User: How does this starting design, an 81-residue minibinder, sit on its target, a DUF4180 domain-containing protein from Bacteroidota?

Target: MKFEVKIEEIKGREVGEIQSPNILVNNLDDGLDLLGDIYYQGIEVLIMQEKNFHPTFFDLSNGTAGEILQKFSNFRMCLIIVCDFSNFTKKSMKDFIRESNKGDLINFVQSLEEAEHRV

Starting binder: SAEESLRRAVFLRQSDHFDKLAGNKNEELFKRIEEAVAEALKKLLPIVLAAEARGELTQELIEELVEKNIDQAVEDVLKEF

Here is the predicted structure of the unmutated complex.
Amino acid sequence: MKFEVKIEEIKGREVGEIQSPNILVNNLDDGLDLLGDIYYQGIEVLIMQEKNFHPTFFDLSNGTAGEILQKFSNFRMCLIIVCDFSNFTKKSMKDFIRESNKGDLINFVQSLEEAEHRV
Amino acid sequence: SAEESLRRAVFLRQSDHFDKLAGNKNEELFKRIEEAVAEALKKLLPIVLAAEARGELTQELIEELVEKNIDQAVEDVLKEF
């Protein structure tokens, strides 16, 4: 899997922003490959966009999102996903966004500016 | 490359260990494991590169070296907790 990462320091943390218009995470294996790639680069916070995930990632019933995000949590890799909240109409996903945003490991935001503020 | 294969094997083994520790809230433990695994990787890299230069490197050898050395590194940390 090939992609560019914009790296900068924000609030004393190494932040990587994925610079791809493409889907990078289709399944669990893709998520593990991505995590491994960014982990050894020393990135502490990863910023991605909704478009970088296959749409089924956000259908929580298949379990893929939960497994991938648990791996990020285990490695203490913070993930911020920039997305349009109006795209998510199911209660399960709305609840997931709300509960995730109570913590600092996995966050959903609506703009890159908000992602950078949330770091 | 041999280095990439080694790093991937180490990452996957470390992930398996973290799965076994799911629910543990001791952040110092996870930090100590991360440091120990990184040190083990540094020691394994020249061994793997030497085996490659001799034409003896296989994925099986990489996995065997990683299993032995990463499991030992994690076990040594766990003894302190």

Expert: Binder helix 1 lies against a helical face of the target. Its Phe11 rests on target Leu32, Leu35, Gly36, Tyr40 and Phe75, while its Gln14, Ser15 and Phe18 gather around that same Phe75. Binder Arg8 and Asp19 form salt bridges with target Asp33 and Lys71, respectively. From binder helix 2, Glu34 reaches target Tyr39 and Leu41 meets target Tyr40. All structures and binding outcomes here are computer predictions, not measurements.

User: Binder Phe18 lies against target Asn74 and Phe75. What does F18K do?

Expert: Predicted binding is sharply reduced, and the candidate has no reliable placement. Lysine probably suits this spot poorly because it brings a charge where a ring covers nonpolar surface.

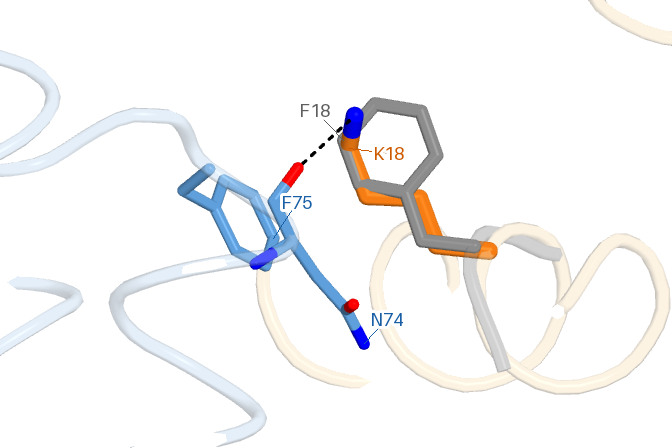
F18K near target Asn74 and Phe75, with the old side chain gray, the new one orange and target residues blue. Each close-up shows one of several predicted models, with close polar atoms joined by dashes; the description keeps to bonds found in a majority of the models.

User: What about R7V/F11W/F18T? Binder Arg7 only grazes target Tyr40, while both phenylalanines touch target Phe75.

Expert: This greatly reduces predicted binding. No dependable pose emerges. Tryptophan may crowd the Phe11 site and threonine may cover too little, but the effects cannot be separated.

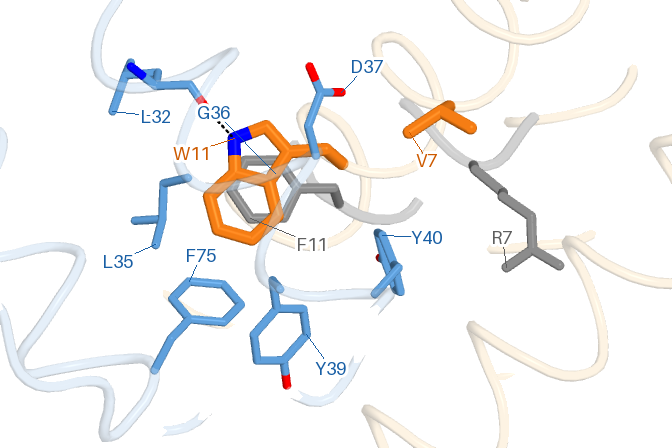
F11W and R7V, with target residues including Leu35, Gly36, Tyr40 and Phe75.

User: Binder Ser15 hydrogen-bonds to target Lys71. How does S15M/F18G/L41A fare, which also changes side chains touching target Phe75 and Tyr40?

Expert: Predicted binding is much reduced, with no trustworthy docking. Glycine and alanine remove nonpolar bulk, and glycine can loosen a helix, though no single substitution can be blamed.

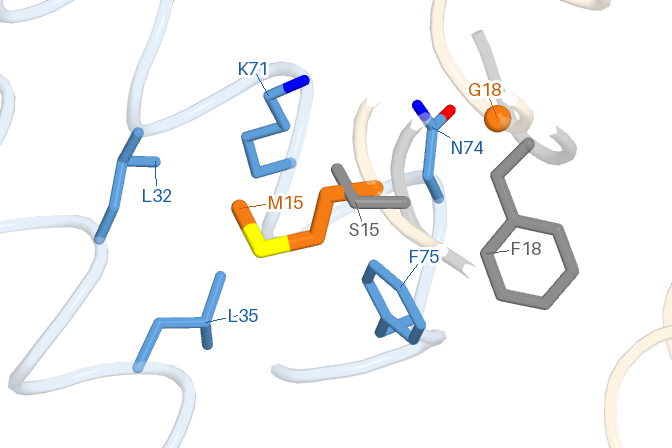
S15M and F18G near target Lys71, Asn74 and Phe75.

User: And F18I/D19E/E27W? Besides the Phe18 ring, it alters the binder's salt bridge to target Lys71 and a helix 2 residue that brushes target Arg76.

Expert: The result is strongly reduced predicted binding. The pose is uncertain, so contacts offer no explanation. Branched isoleucine might fit badly, or the longer glutamate might misalign the bridge.

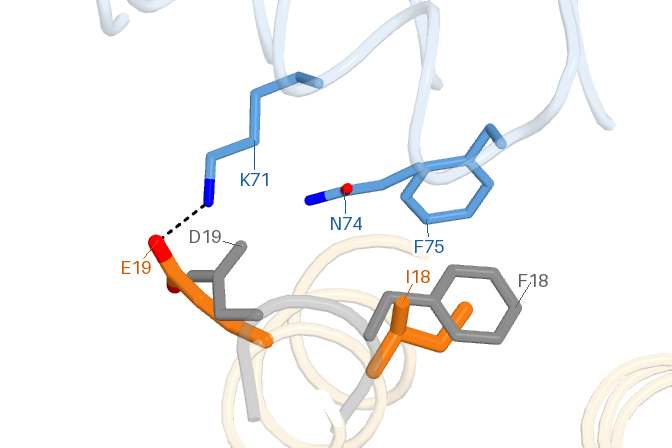
F18I and D19E beside target Lys71, Asn74 and Phe75.

User: S15A/F18L/F30R changes two binder residues on target Phe75, plus binder Phe30, which skims target Asn74 from helix 2. What happens?

Expert: Predicted binding is essentially unchanged, so the starting design remains the parent sequence. Binder Ala15 keeps target Phe75 but gives up the hydrogen bond, Leu18 preserves the ring's contacts, and Arg30 stays peripheral. Binder Arg7 also settles against target Tyr40. Leucine seems an adequate nonpolar replacement in this company.

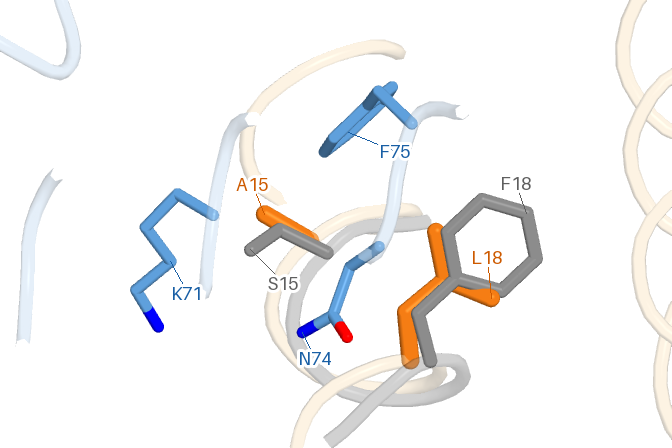
F18L and S15A with target Lys71, Asn74 and Phe75.

User: Binder Gln14 leans on target Phe75. Does Q14F matter?

Expert: It leaves predicted binding about level and is not kept. Binder Phe14 touches target Tyr39 and Phe75, and binder Arg7 gains packing and a backbone hydrogen bond with target Tyr40. Binder Phe11 trades target Leu32 for Tyr39, so gains and losses may cancel.

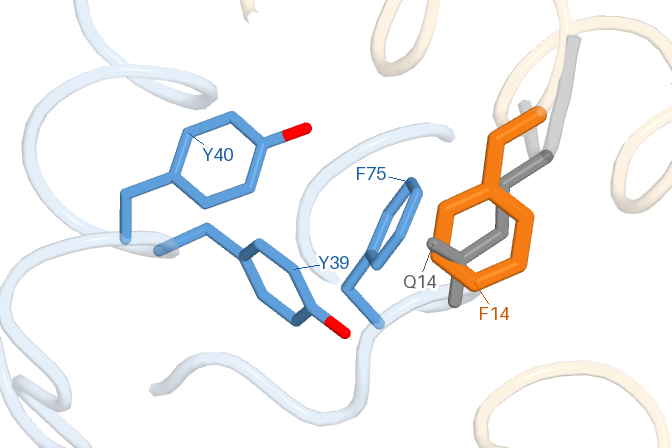
Q14F among target Tyr39, Tyr40 and Phe75.

User: On helix 2, binder Glu34 touches and hydrogen-bonds to target Tyr39. What comes of E34I?

Expert: Predicted binding is greatly improved, and this becomes the parent sequence. Binder Ile34 lies against target Phe75 and Arg76 instead, while binder Arg7 and Phe30 pack against target Tyr40 and Asn74, respectively. A nonpolar side chain plausibly suits this aromatic patch better than a carboxylate, which is costly to strip of water.

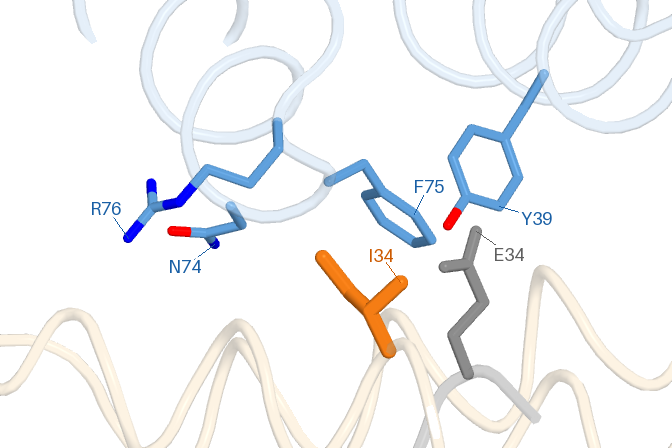
E34I with target Tyr39, Asn74, Phe75 and Arg76.

User: With Ile34 in place, what does F18M do to the binder, whose ring still meets target Asn74 and Phe75?

Expert: It reduces predicted binding considerably. Binder Met18 retains only target Phe75, and binder Phe30 also loses target Asn74. The flexible chain may support this edge less well than the ring does in this sequence.

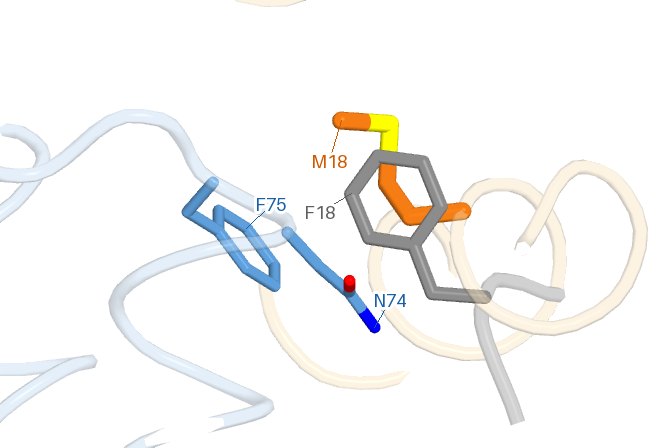
F18M beside target Asn74 and Phe75.

User: In this parent sequence, binder Gln14 touches target Phe75 and hydrogen-bonds to target Tyr40. How does Q14F do here?

Expert: Here predicted binding is heavily reduced, and no convincing complex appears. Losing that hydrogen bond could explain why a previously neutral substitution is now costly.

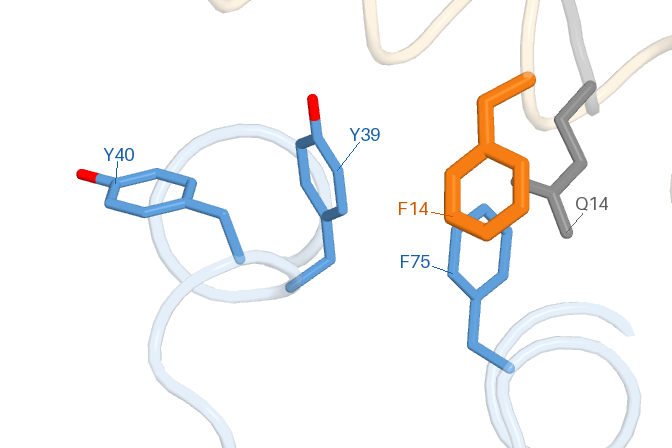
Q14F near target Tyr39, Tyr40 and Phe75.

User: Binder Arg7, early in helix 1, rests on target Tyr40. What about R7K?

Expert: Predicted binding is improved, so Lys7 joins Ile34 in the parent sequence. The lysine keeps target Tyr40, and binder Phe11 adds target Tyr39. A slimmer side chain with the same charge may let the helix seat better.

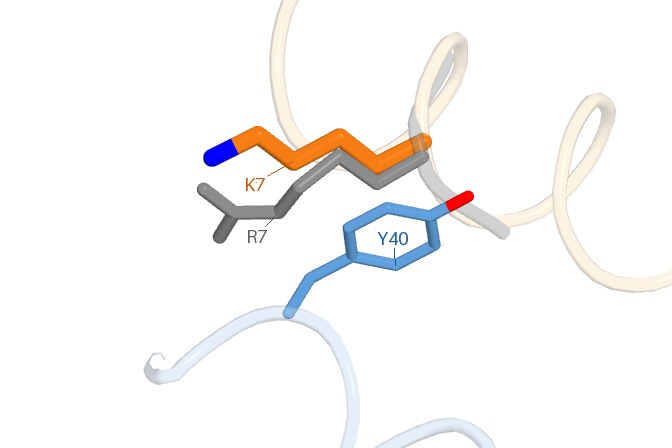
R7K next to target Tyr40.

User: How does F18M fare alongside Lys7, with binder Phe18 still on target Asn74 and Phe75?

Expert: Again predicted binding is greatly reduced. Binder Met18 keeps both partners, though binder Phe30 shifts from target Asn74 to Arg76. These contacts do not readily explain so large a loss.

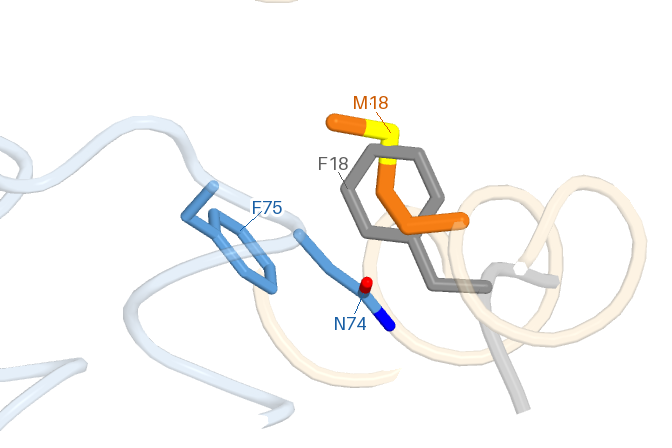
F18M with target Asn74 and Phe75.

User: Binder Gln14, Ser15 and Phe18 all contact target Phe75. What does Q14F/S15A/F18M give?

Expert: Improved predicted binding, and all three enter the parent sequence. Each still touches target Phe75, and binder Phe14 adds target Tyr39. Binder Lys7 gains a backbone hydrogen bond with target Tyr40, while binder Asp19 packs against target Lys71 and hydrogen-bonds to target Asn74. Binder Phe11, Phe30 and Ile34 lose target Leu32, Asn74 and Phe75, respectively.

Neither Q14F nor F18M helps alone in earlier candidates, so these neighbors probably repack as a group, with a ring arriving at 14 as one leaves 18. No candidate isolates the role of Ala15.

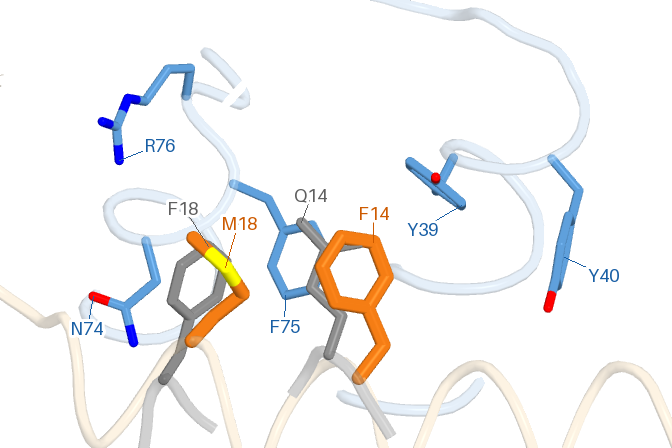
Q14F and F18M with target Tyr39, Tyr40, Asn74, Phe75 and Arg76.

User: Binder Phe14 now spans target Tyr39 and Phe75. What follows from F14R?

Expert: A large reduction in predicted binding. The candidate cannot be placed with confidence, but charged arginine likely fills the space between two aromatic rings less comfortably than phenylalanine.

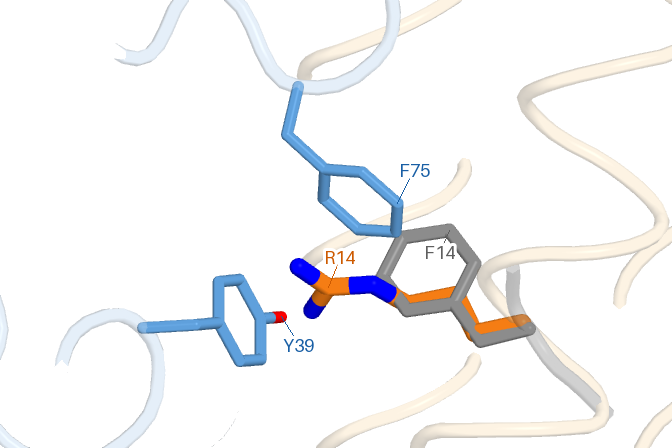
F14R laid onto the parent sequence's pose, near target Tyr39 and Phe75.

User: Binder Ala22, in the loop after helix 1, scarcely reaches target Gln70 and Asn74. And A22T?

Expert: Predicted binding is practically unchanged, and alanine stays. Binder Thr22 contacts target Gln70 and hydrogen-bonds to target Asn74, but at the rim such a bond may merely replace one with water.

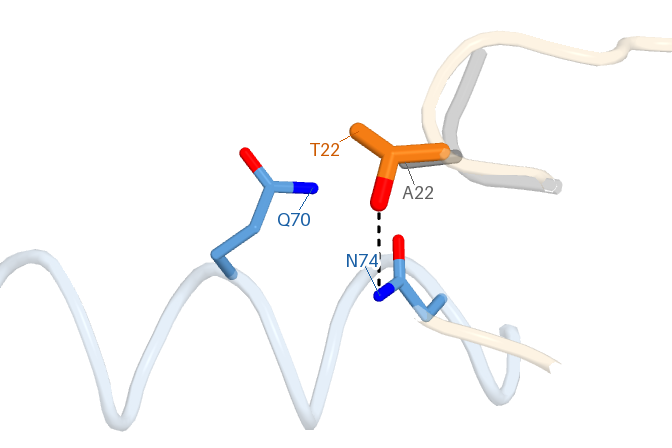
A22T beside target Gln70 and Asn74.

User: Binder Arg8 forms the salt bridge with target Asp33. What is the effect of R8E?

Expert: Predicted binding is steeply reduced, with no settled pose. Reversing the charge presumably turns attraction into repulsion.

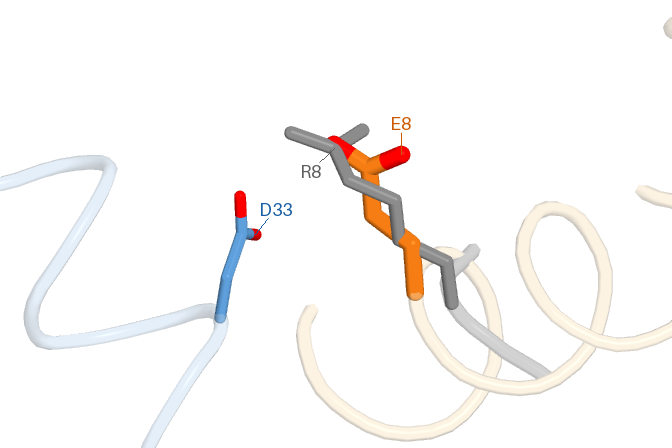
R8E near target Asp33.

User: Binder Lys7 has both packing and a backbone hydrogen bond with target Tyr40. How about K7M?

Expert: That candidate shows much reduced predicted binding and lacks a credible pose. Methionine is similar in length but neutral, which suggests that the positive charge matters, although the contacts do not show why.

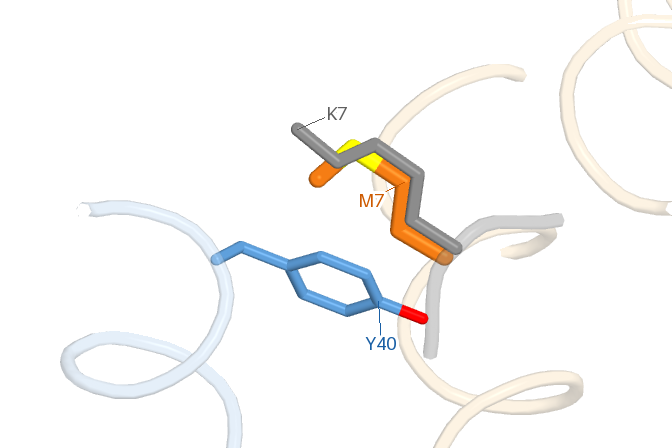
K7M beside target Tyr40.

User: Which design comes out best overall?

Expert: The one carrying R7K/Q14F/S15A/F18M/E34I. Its predicted binding is greatly improved over the start, and its interface is modelled with confidence.

Final binder: SAEESLKRAVFLRFADHMDKLAGNKNEELFKRIIEAVAEALKKLLPIVLAAEARGELTQELIEELVEKNIDQAVEDVLKEF

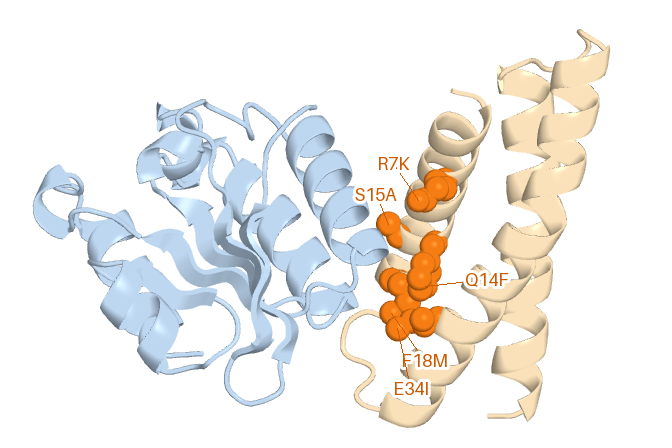
The whole final complex, with the target pale blue, the binder pale orange and side chains that differ from the start as orange spheres.

User: What does this target want from a binder?

Expert: The predictions favor nonpolar cover over target Tyr39, Tyr40 and Phe75. Binder Phe11 reaches all three, plus target Leu35 and Gly36. Binder Phe14, Ala15, Met18 and Phe30 surround target Phe75, while binder Leu12 and Leu41 cover target Leu32 and Tyr40, respectively. Isoleucine is favored over glutamate at binder position 34, although it makes no clear contact in the final complex.

Around this patch, the predictions favor lysine at binder position 7 and complementary charges: binder Arg8, Asp19 and Glu27 pair with target Asp33, Lys71 and Arg76, in that order.

They disfavor an acid at binder position 8, methionine at 7, arginine at 14 and lysine at 18. Binder Phe14 and Met18 are favored only as a set with Ala15, so those positions are best varied together.